The starting design is a 63-residue helical minibinder, and its target is an inosine-uridine preferring nucleoside hydrolase from Bacilli. All structures and binding outcomes here are computed predictions, with no measured affinity behind them.

Target sequence: MGGGSFGNKTPAAEFNIYVDAEAAKVVFESGAKLTMVGLDLTHQALAQDREIAAIENIDGEVAAFTVELLKFFRSTYLDVFEIDGGPIHDACCIAYCINPEVFTTKQLHVDIEVKAEHTYGMTVIDYHHVLEKEPNAHVAMELNQDIFWDMLYSSLRNLNK

Starting design: MRRPLSRRDSAAFWQALVEQPIVELRRGGYGRRLARFLARLRRRFPDYADVVDFALDVVRRRR

The binder lies across a largely helical surface. On its first helix, Phe13 sits among target Ala91, Ala95, Phe148, Met151 and Leu152, while Trp14 and Leu17 make neighbouring hydrophobic contacts. Binder Leu25, at the far end of that helix, joins Phe37 and Leu41 of the second helix in covering the target stretch from Phe65 to Thr76. The loop after the second helix passes target Glu61.

Each step mutates the best design so far, called the parent. Mutation labels always refer to the binder.

## Step 1: Position 24

E24M, in the first helix, is predicted to diminish binding. Glu24 rests against target Phe73 and hydrogen-bonds to Tyr77. Methionine touches both rings but has no carboxylate to accept that bond, which may explain the loss. The parent stays.

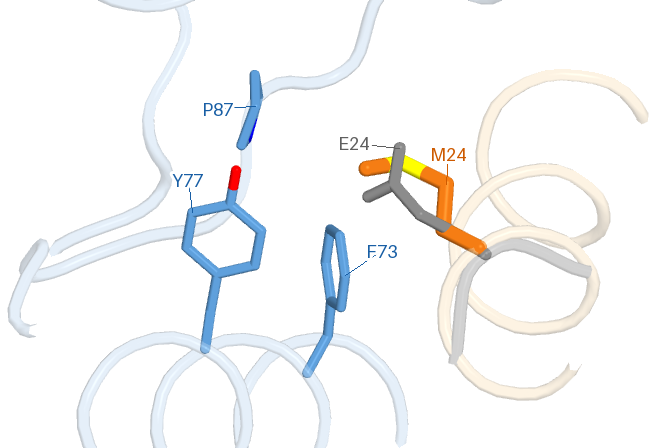
E24M near target Phe73, Tyr77 and Pro87, with the old side chain gray, the new one orange and target residues blue. Here and below, any dashes link polar atoms that lie close in one sampled model; only those that persist from model to model count as bonds in the text.

## Step 2: Position 37

With F37D in the second helix, the modelled interface deteriorates. Phe37 lies against target Glu68, Leu69 and Phe72, whereas aspartate finds no lasting partner. A short, negative side chain is probably a poor substitute beside hydrophobic residues and another acid. The mutation is dropped.

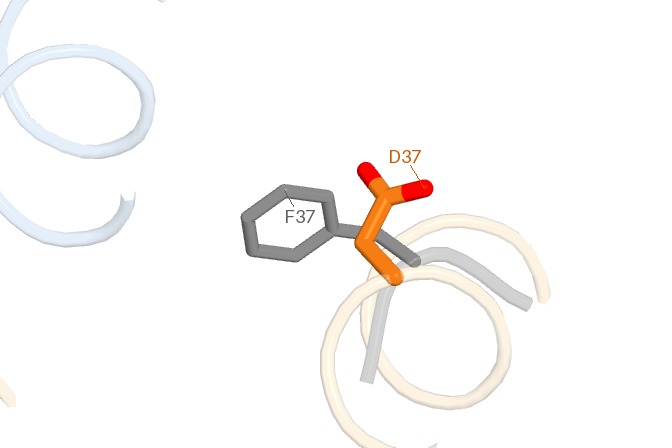
F37D with the old binder overlaid on the new pose and no target residue near enough to draw.

## Step 3: Position 25

L25Y, in the first helix, is predicted to diminish binding sharply. Leucine nestles against target Phe72, Phe73 and Thr76, but tyrosine holds no stable contact. Further along the helix, binder Leu17 also loses target Ala91. The larger, hydroxyl-bearing ring may disturb how the helix seats, and Leu25 stays.

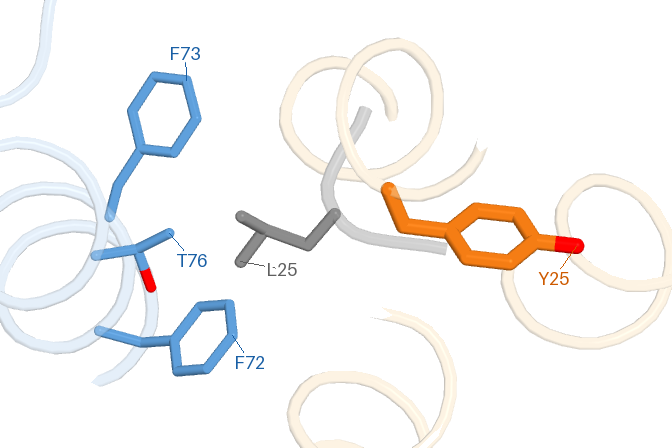
L25Y beside target Phe72, Phe73 and Thr76.

## Step 4: Positions 5, 25, 37 and 44

Combining L5I, L25F, F37N and R44N makes the modelled interface deteriorate badly. In the N-terminal loop, Ile5 keeps target Met151 and the backbone hydrogen bond to Asn158, but gives up Ile98, Ser154 and Ser155. Phe25 adds target Tyr77, Asn37 retains only Phe72, and Asn44, in the second helix, loses arginine's salt bridge to Glu68. The blame cannot be apportioned, and all four are discarded.

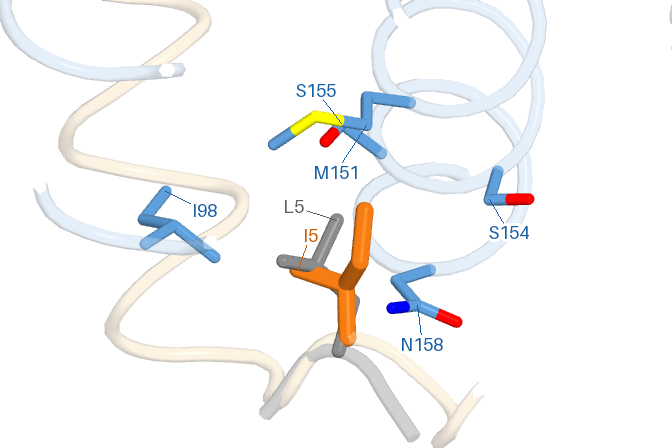
L5I with target Ile98, Met151, Ser154, Ser155 and Asn158.

## Step 5: Positions 16, 37, 41 and 48

A16Y, F37Q, L41F and Y48W together are predicted to diminish binding greatly. In the parent, Ala16 of the first helix meets target Asp90, Phe37 and Leu41 cover the region around Glu68, and loop residue Tyr48 touches Glu61 and Val62. The mutant cannot be placed reliably, so its contacts offer no explanation. Crowding by the enlarged side chains is one possibility. The parent is kept.

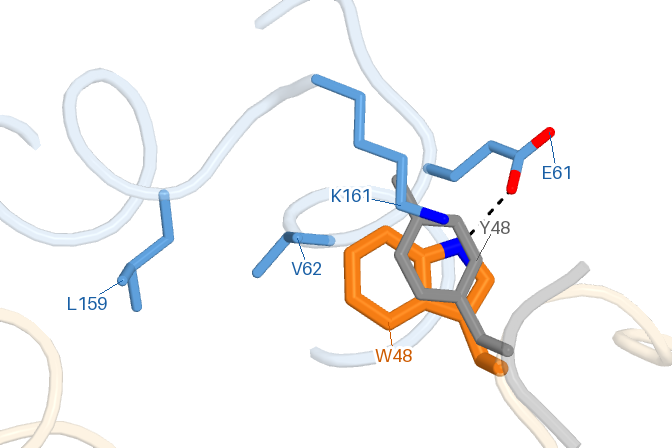
Y48W with target Glu61, Val62, Leu159 and Lys161.

## Step 6: Position 25

Under L25F alone, the modelled interface deteriorates. Phenylalanine preserves leucine's contacts with target Phe72, Phe73 and Thr76 and adds Tyr77. As with tyrosine, however, binder Leu17 loses target Ala91. An aromatic ring here may shift the helix, so touching more residues need not mean fitting better. Leucine is retained.

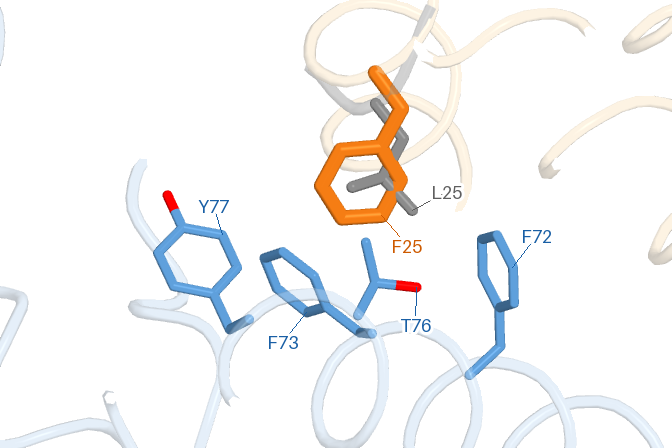
L25F among target Phe72, Phe73, Thr76 and Tyr77.

## Step 7: Positions 13, 37, 45 and 48

F13V, F37I, F45Y and Y48E together leave predicted binding about level. Val13 only grazes the hydrophobic site that phenylalanine occupies, and Ile37 keeps just target Phe72. In the loop, Tyr45 adds a hydrogen bond to target Glu68, and Glu48 forms hydrogen bonds with Glu61 and Lys161. These polar gains may offset the lost packing, though no mutation is isolated. The parent stands.

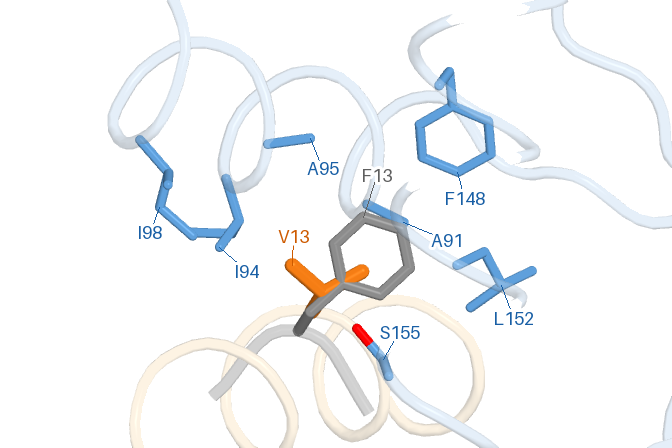
F13V with target Ala91, Ile94, Ala95, Ile98, Phe148, Leu152 and Ser155.

## Step 8: Positions 9, 41, 46 and 48

The set D9E, L41M, P46T and Y48H is predicted to boost binding. Glu9, in the first helix, still touches target Ile98, and Met41 keeps leucine's partners, Phe65 and Glu68. Thr46, like the loop proline it replaces, has no persistent contact. His48 gives up target Val62 but gains a backbone hydrogen bond to Glu61.

The loop may sit better with a smaller ring and without proline's constraint, but the credit belongs to the set. All four mutations enter the new parent.

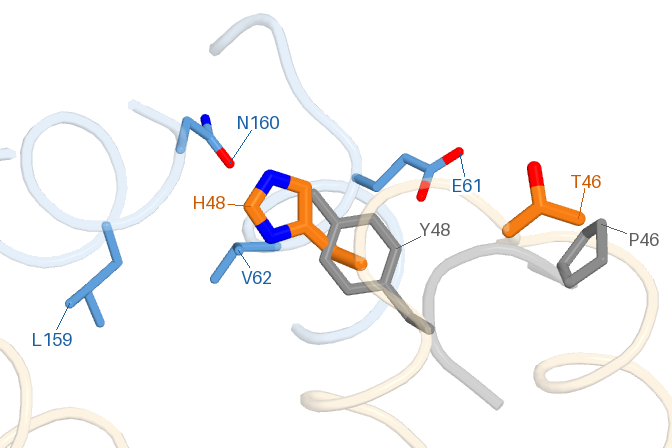
Y48H and P46T near target Glu61, Val62, Leu159 and Asn160.

## Step 9: Position 5

L5F leaves the modelled interface about as good as the parent's. The ring keeps target Ile98 and Met151 but loses Ser154, Ser155 and the backbone hydrogen bond to Asn158. Hydrophobic contact may be what matters most at this loop position. With no gain, Leu5 stays.

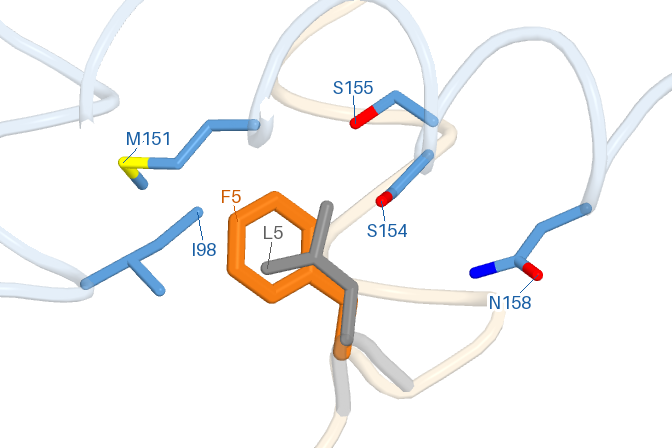
L5F with target Ile98, Met151, Ser154, Ser155 and Asn158.

## Step 10: Position 9

Predicted binding hardly moves with E9L. Glutamate lies against target Ile98, which leucine merely brushes. Making a side chain hydrophobic presumably achieves little unless it also packs closely, and the mutation is not adopted.

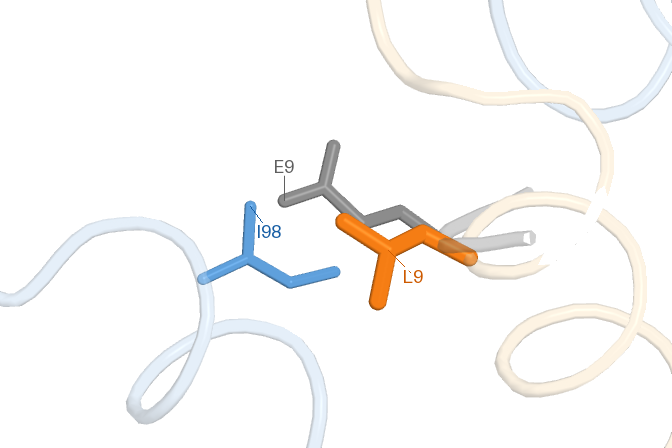
E9L beside target Ile98.

## Step 11: Position 50

D50E, in the third helix, makes no appreciable difference to the modelled interface. Neither acid has a lasting contact with the target and the charge is conserved, so a neutral result is reasonable. The parent is unchanged.

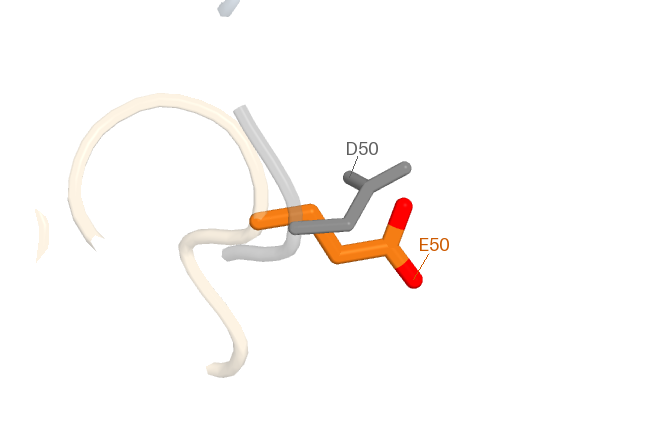
D50E, with no target residue near enough to draw.

## Step 12: Position 5

With L5Y, predicted binding holds steady. Tyrosine retains target Ile98, Met151, Ser154 and the backbone bond to Asn158, losing Ser155. Unlike position 25, this site seems to accommodate either ring, perhaps because a terminal loop can adjust. Leucine remains.

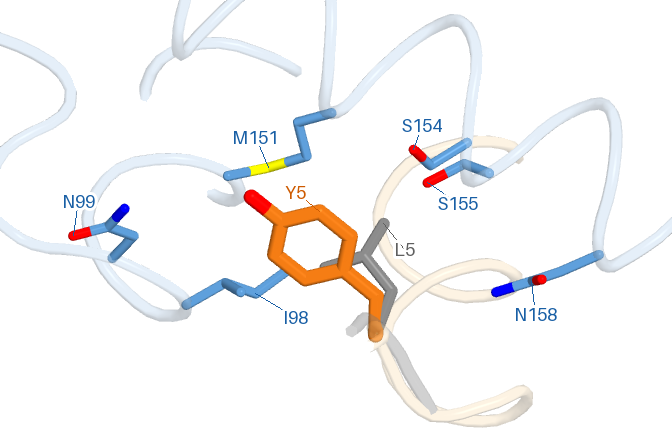
L5Y with target Ile98, Asn99, Met151, Ser154, Ser155 and Asn158.

## Step 13: Position 45

F45L, in the loop after the second helix, improves the modelled interface. Phenylalanine touches target Glu61, Ala64 and Phe65, while leucine touches only Glu61. Next door, however, binder Thr46 gains a hydrogen bond to Glu61. Removing the ring may let the loop settle against that acid. This design becomes the parent.

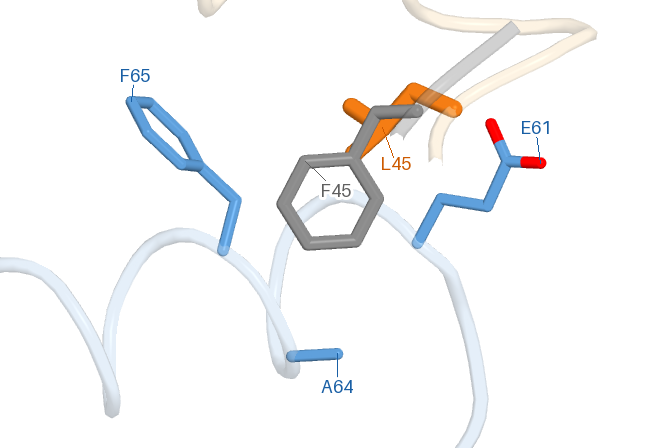
F45L near target Glu61, Ala64 and Phe65.

## Step 14: Positions 9, 13, 30 and 33

Together, E9L, F13V, Y30H and R33Y are predicted to diminish binding. Leu9 again only skims target Ile98, and Val13 reaches just Leu152 and Ser155. In the second helix, His30 keeps target Val80 but loses Thr76 and tyrosine's hydrogen bond to Asp79, while Tyr33 meets Phe72 as arginine does. The losses at positions 13 and 30 are both plausible causes. None of the set is kept.

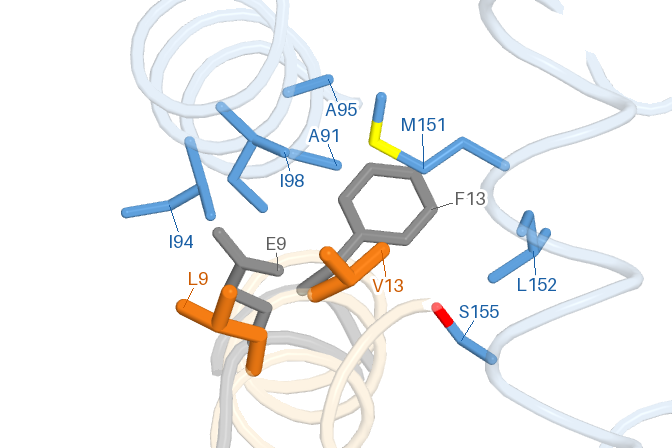
F13V and E9L with target Ala91, Ile94, Ala95, Ile98, Met151, Leu152 and Ser155.

## Step 15: Position 13

When F13V is made by itself, the modelled interface deteriorates. Phenylalanine spans target Ala91, Ile94, Ala95, Phe148, Met151 and Leu152, of which valine keeps only Leu152. It appears too small to fill the site. This supports the idea that other changes compensate for it in step 7, although that parent differs. Phe13 stays.

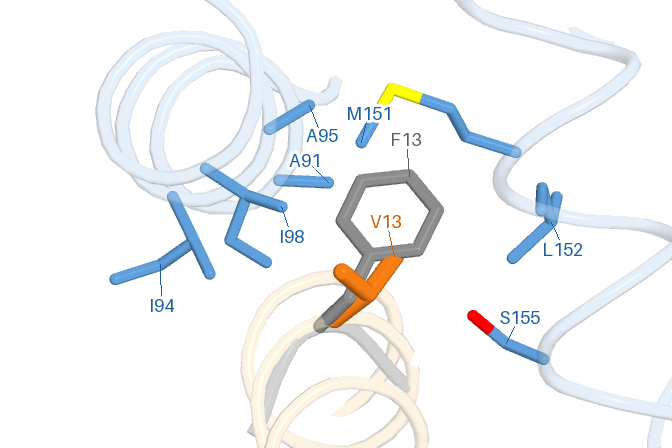
F13V with target Ala91, Ile94, Ala95, Ile98, Met151, Leu152 and Ser155.

## Step 16: Positions 13, 21, 37 and 46

F13I, P21E, F37I and T46I are jointly predicted to diminish binding severely. Ile13 touches target Ala95, Ile98 and Met151 but misses Phe148 and Leu152. Glu21, in the first helix, keeps target Phe73 and adds Leu69, which Ile37 loses. Ile46 lacks threonine's hydroxyl, and the hydrogen bonds from binder positions 46 and 47 to target Glu61 disappear. Several regions seem to suffer at once, and the parent is retained.

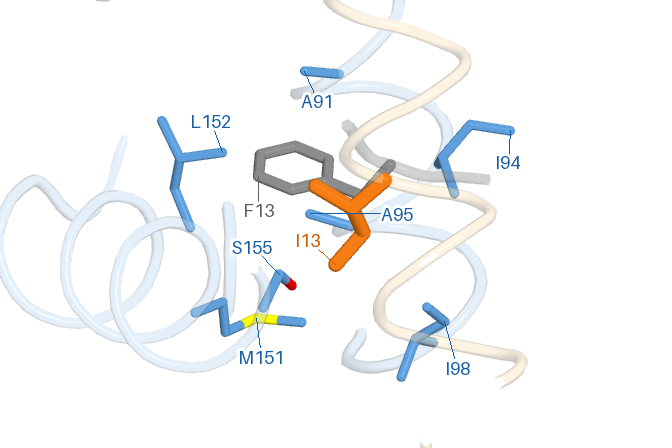
F13I with target Ala91, Ile94, Ala95, Ile98, Met151, Leu152 and Ser155.

## Step 17: Positions 9, 12, 24 and 45

The modelled interface deteriorates steeply with E9Q, A12Q, E24D and L45D. In the first helix, Gln9 still meets target Ile98, and Gln12 grazes Ile94 as alanine does. Glu24 lies on target Phe81 and Pro87 in this parent, but the shorter Asp24 only brushes His89. Asp45 loses target Glu61, as do binder Thr46 and Asp47. Repulsion between acids is a plausible contributor, though it is not tested alone. The set is dropped.

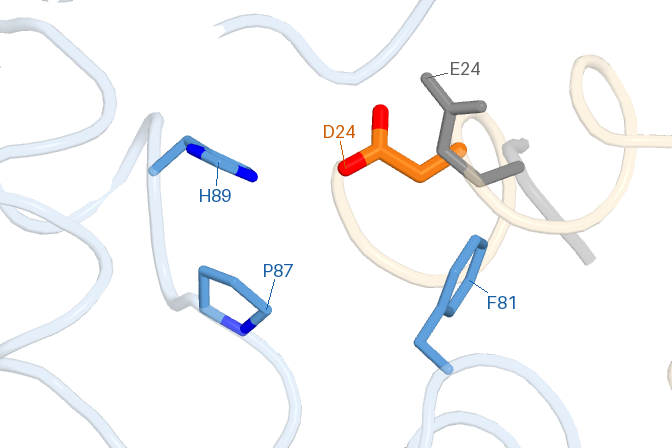
E24D near target Phe81, Pro87 and His89.

## Step 18: Positions 18, 33, 37 and 45

V18A, R33N, F37H and L45M are predicted to diminish binding substantially. Ala18, in the first helix, keeps only a faint contact with target Leu69, and Asn33 likewise with Phe72. His37 loses both of those residues and just grazes Glu68, while Met45 preserves the Glu61 contact. Smaller or more polar side chains probably leave this hydrophobic patch poorly covered. The parent stays.

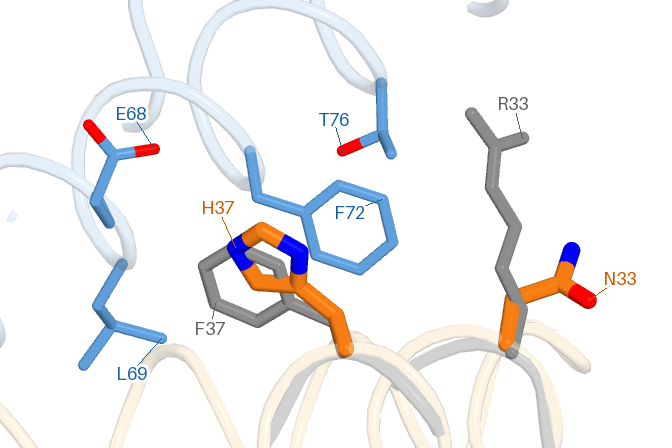
F37H and R33N with target Glu68, Leu69, Phe72 and Thr76.

## The final design

The best design is that of step 13, carrying D9E, L41M, F45L, P46T and Y48H. It is predicted to bind better than the starting design, and its interface is modelled with confidence.

Final sequence: MRRPLSRRESAAFWQALVEQPIVELRRGGYGRRLARFLARMRRRLTDHADVVDFALDVVRRRR

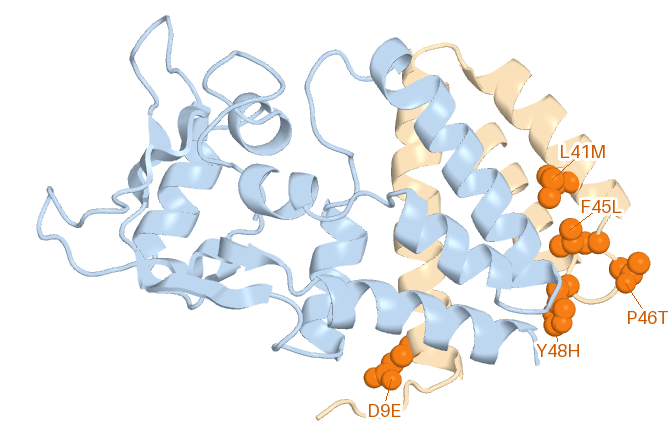
The final complex, with the target pale blue, the binder pale orange and the side chains that differ from the start as orange spheres.

## What this target wants

The predictions favor hydrophobic side chains matched in size to their sites. Binder Phe13 suits the site around target Ala91, Phe148 and Leu152, and Phe37 covers target Leu69 and Phe72. Position 25, against target Phe72 and Phe73, does better with leucine than with either aromatic residue tried. Binder Ser10, Trp14, Leu17 and Gln20 supply further packing and hydrogen bonds, but are never varied.

Near target Glu61, the predictions favor leucine over phenylalanine at position 45, in a loop where Thr46, Asp47 and His48 make hydrogen bonds to that residue. Thr46 and His48 arrive with Glu9 and Met41, so their separate contributions are unknown. Glutamate does better than methionine at position 24, while positions 5, 9 and 50 tolerate the single mutations tried.

The changes to avoid, on these predictions, are shrinking Phe13, placing a ring at position 25 and making position 37 polar. An acid at position 45 and loss of the hydroxyl at position 46 are also suspect, though that evidence comes only from combined mutations.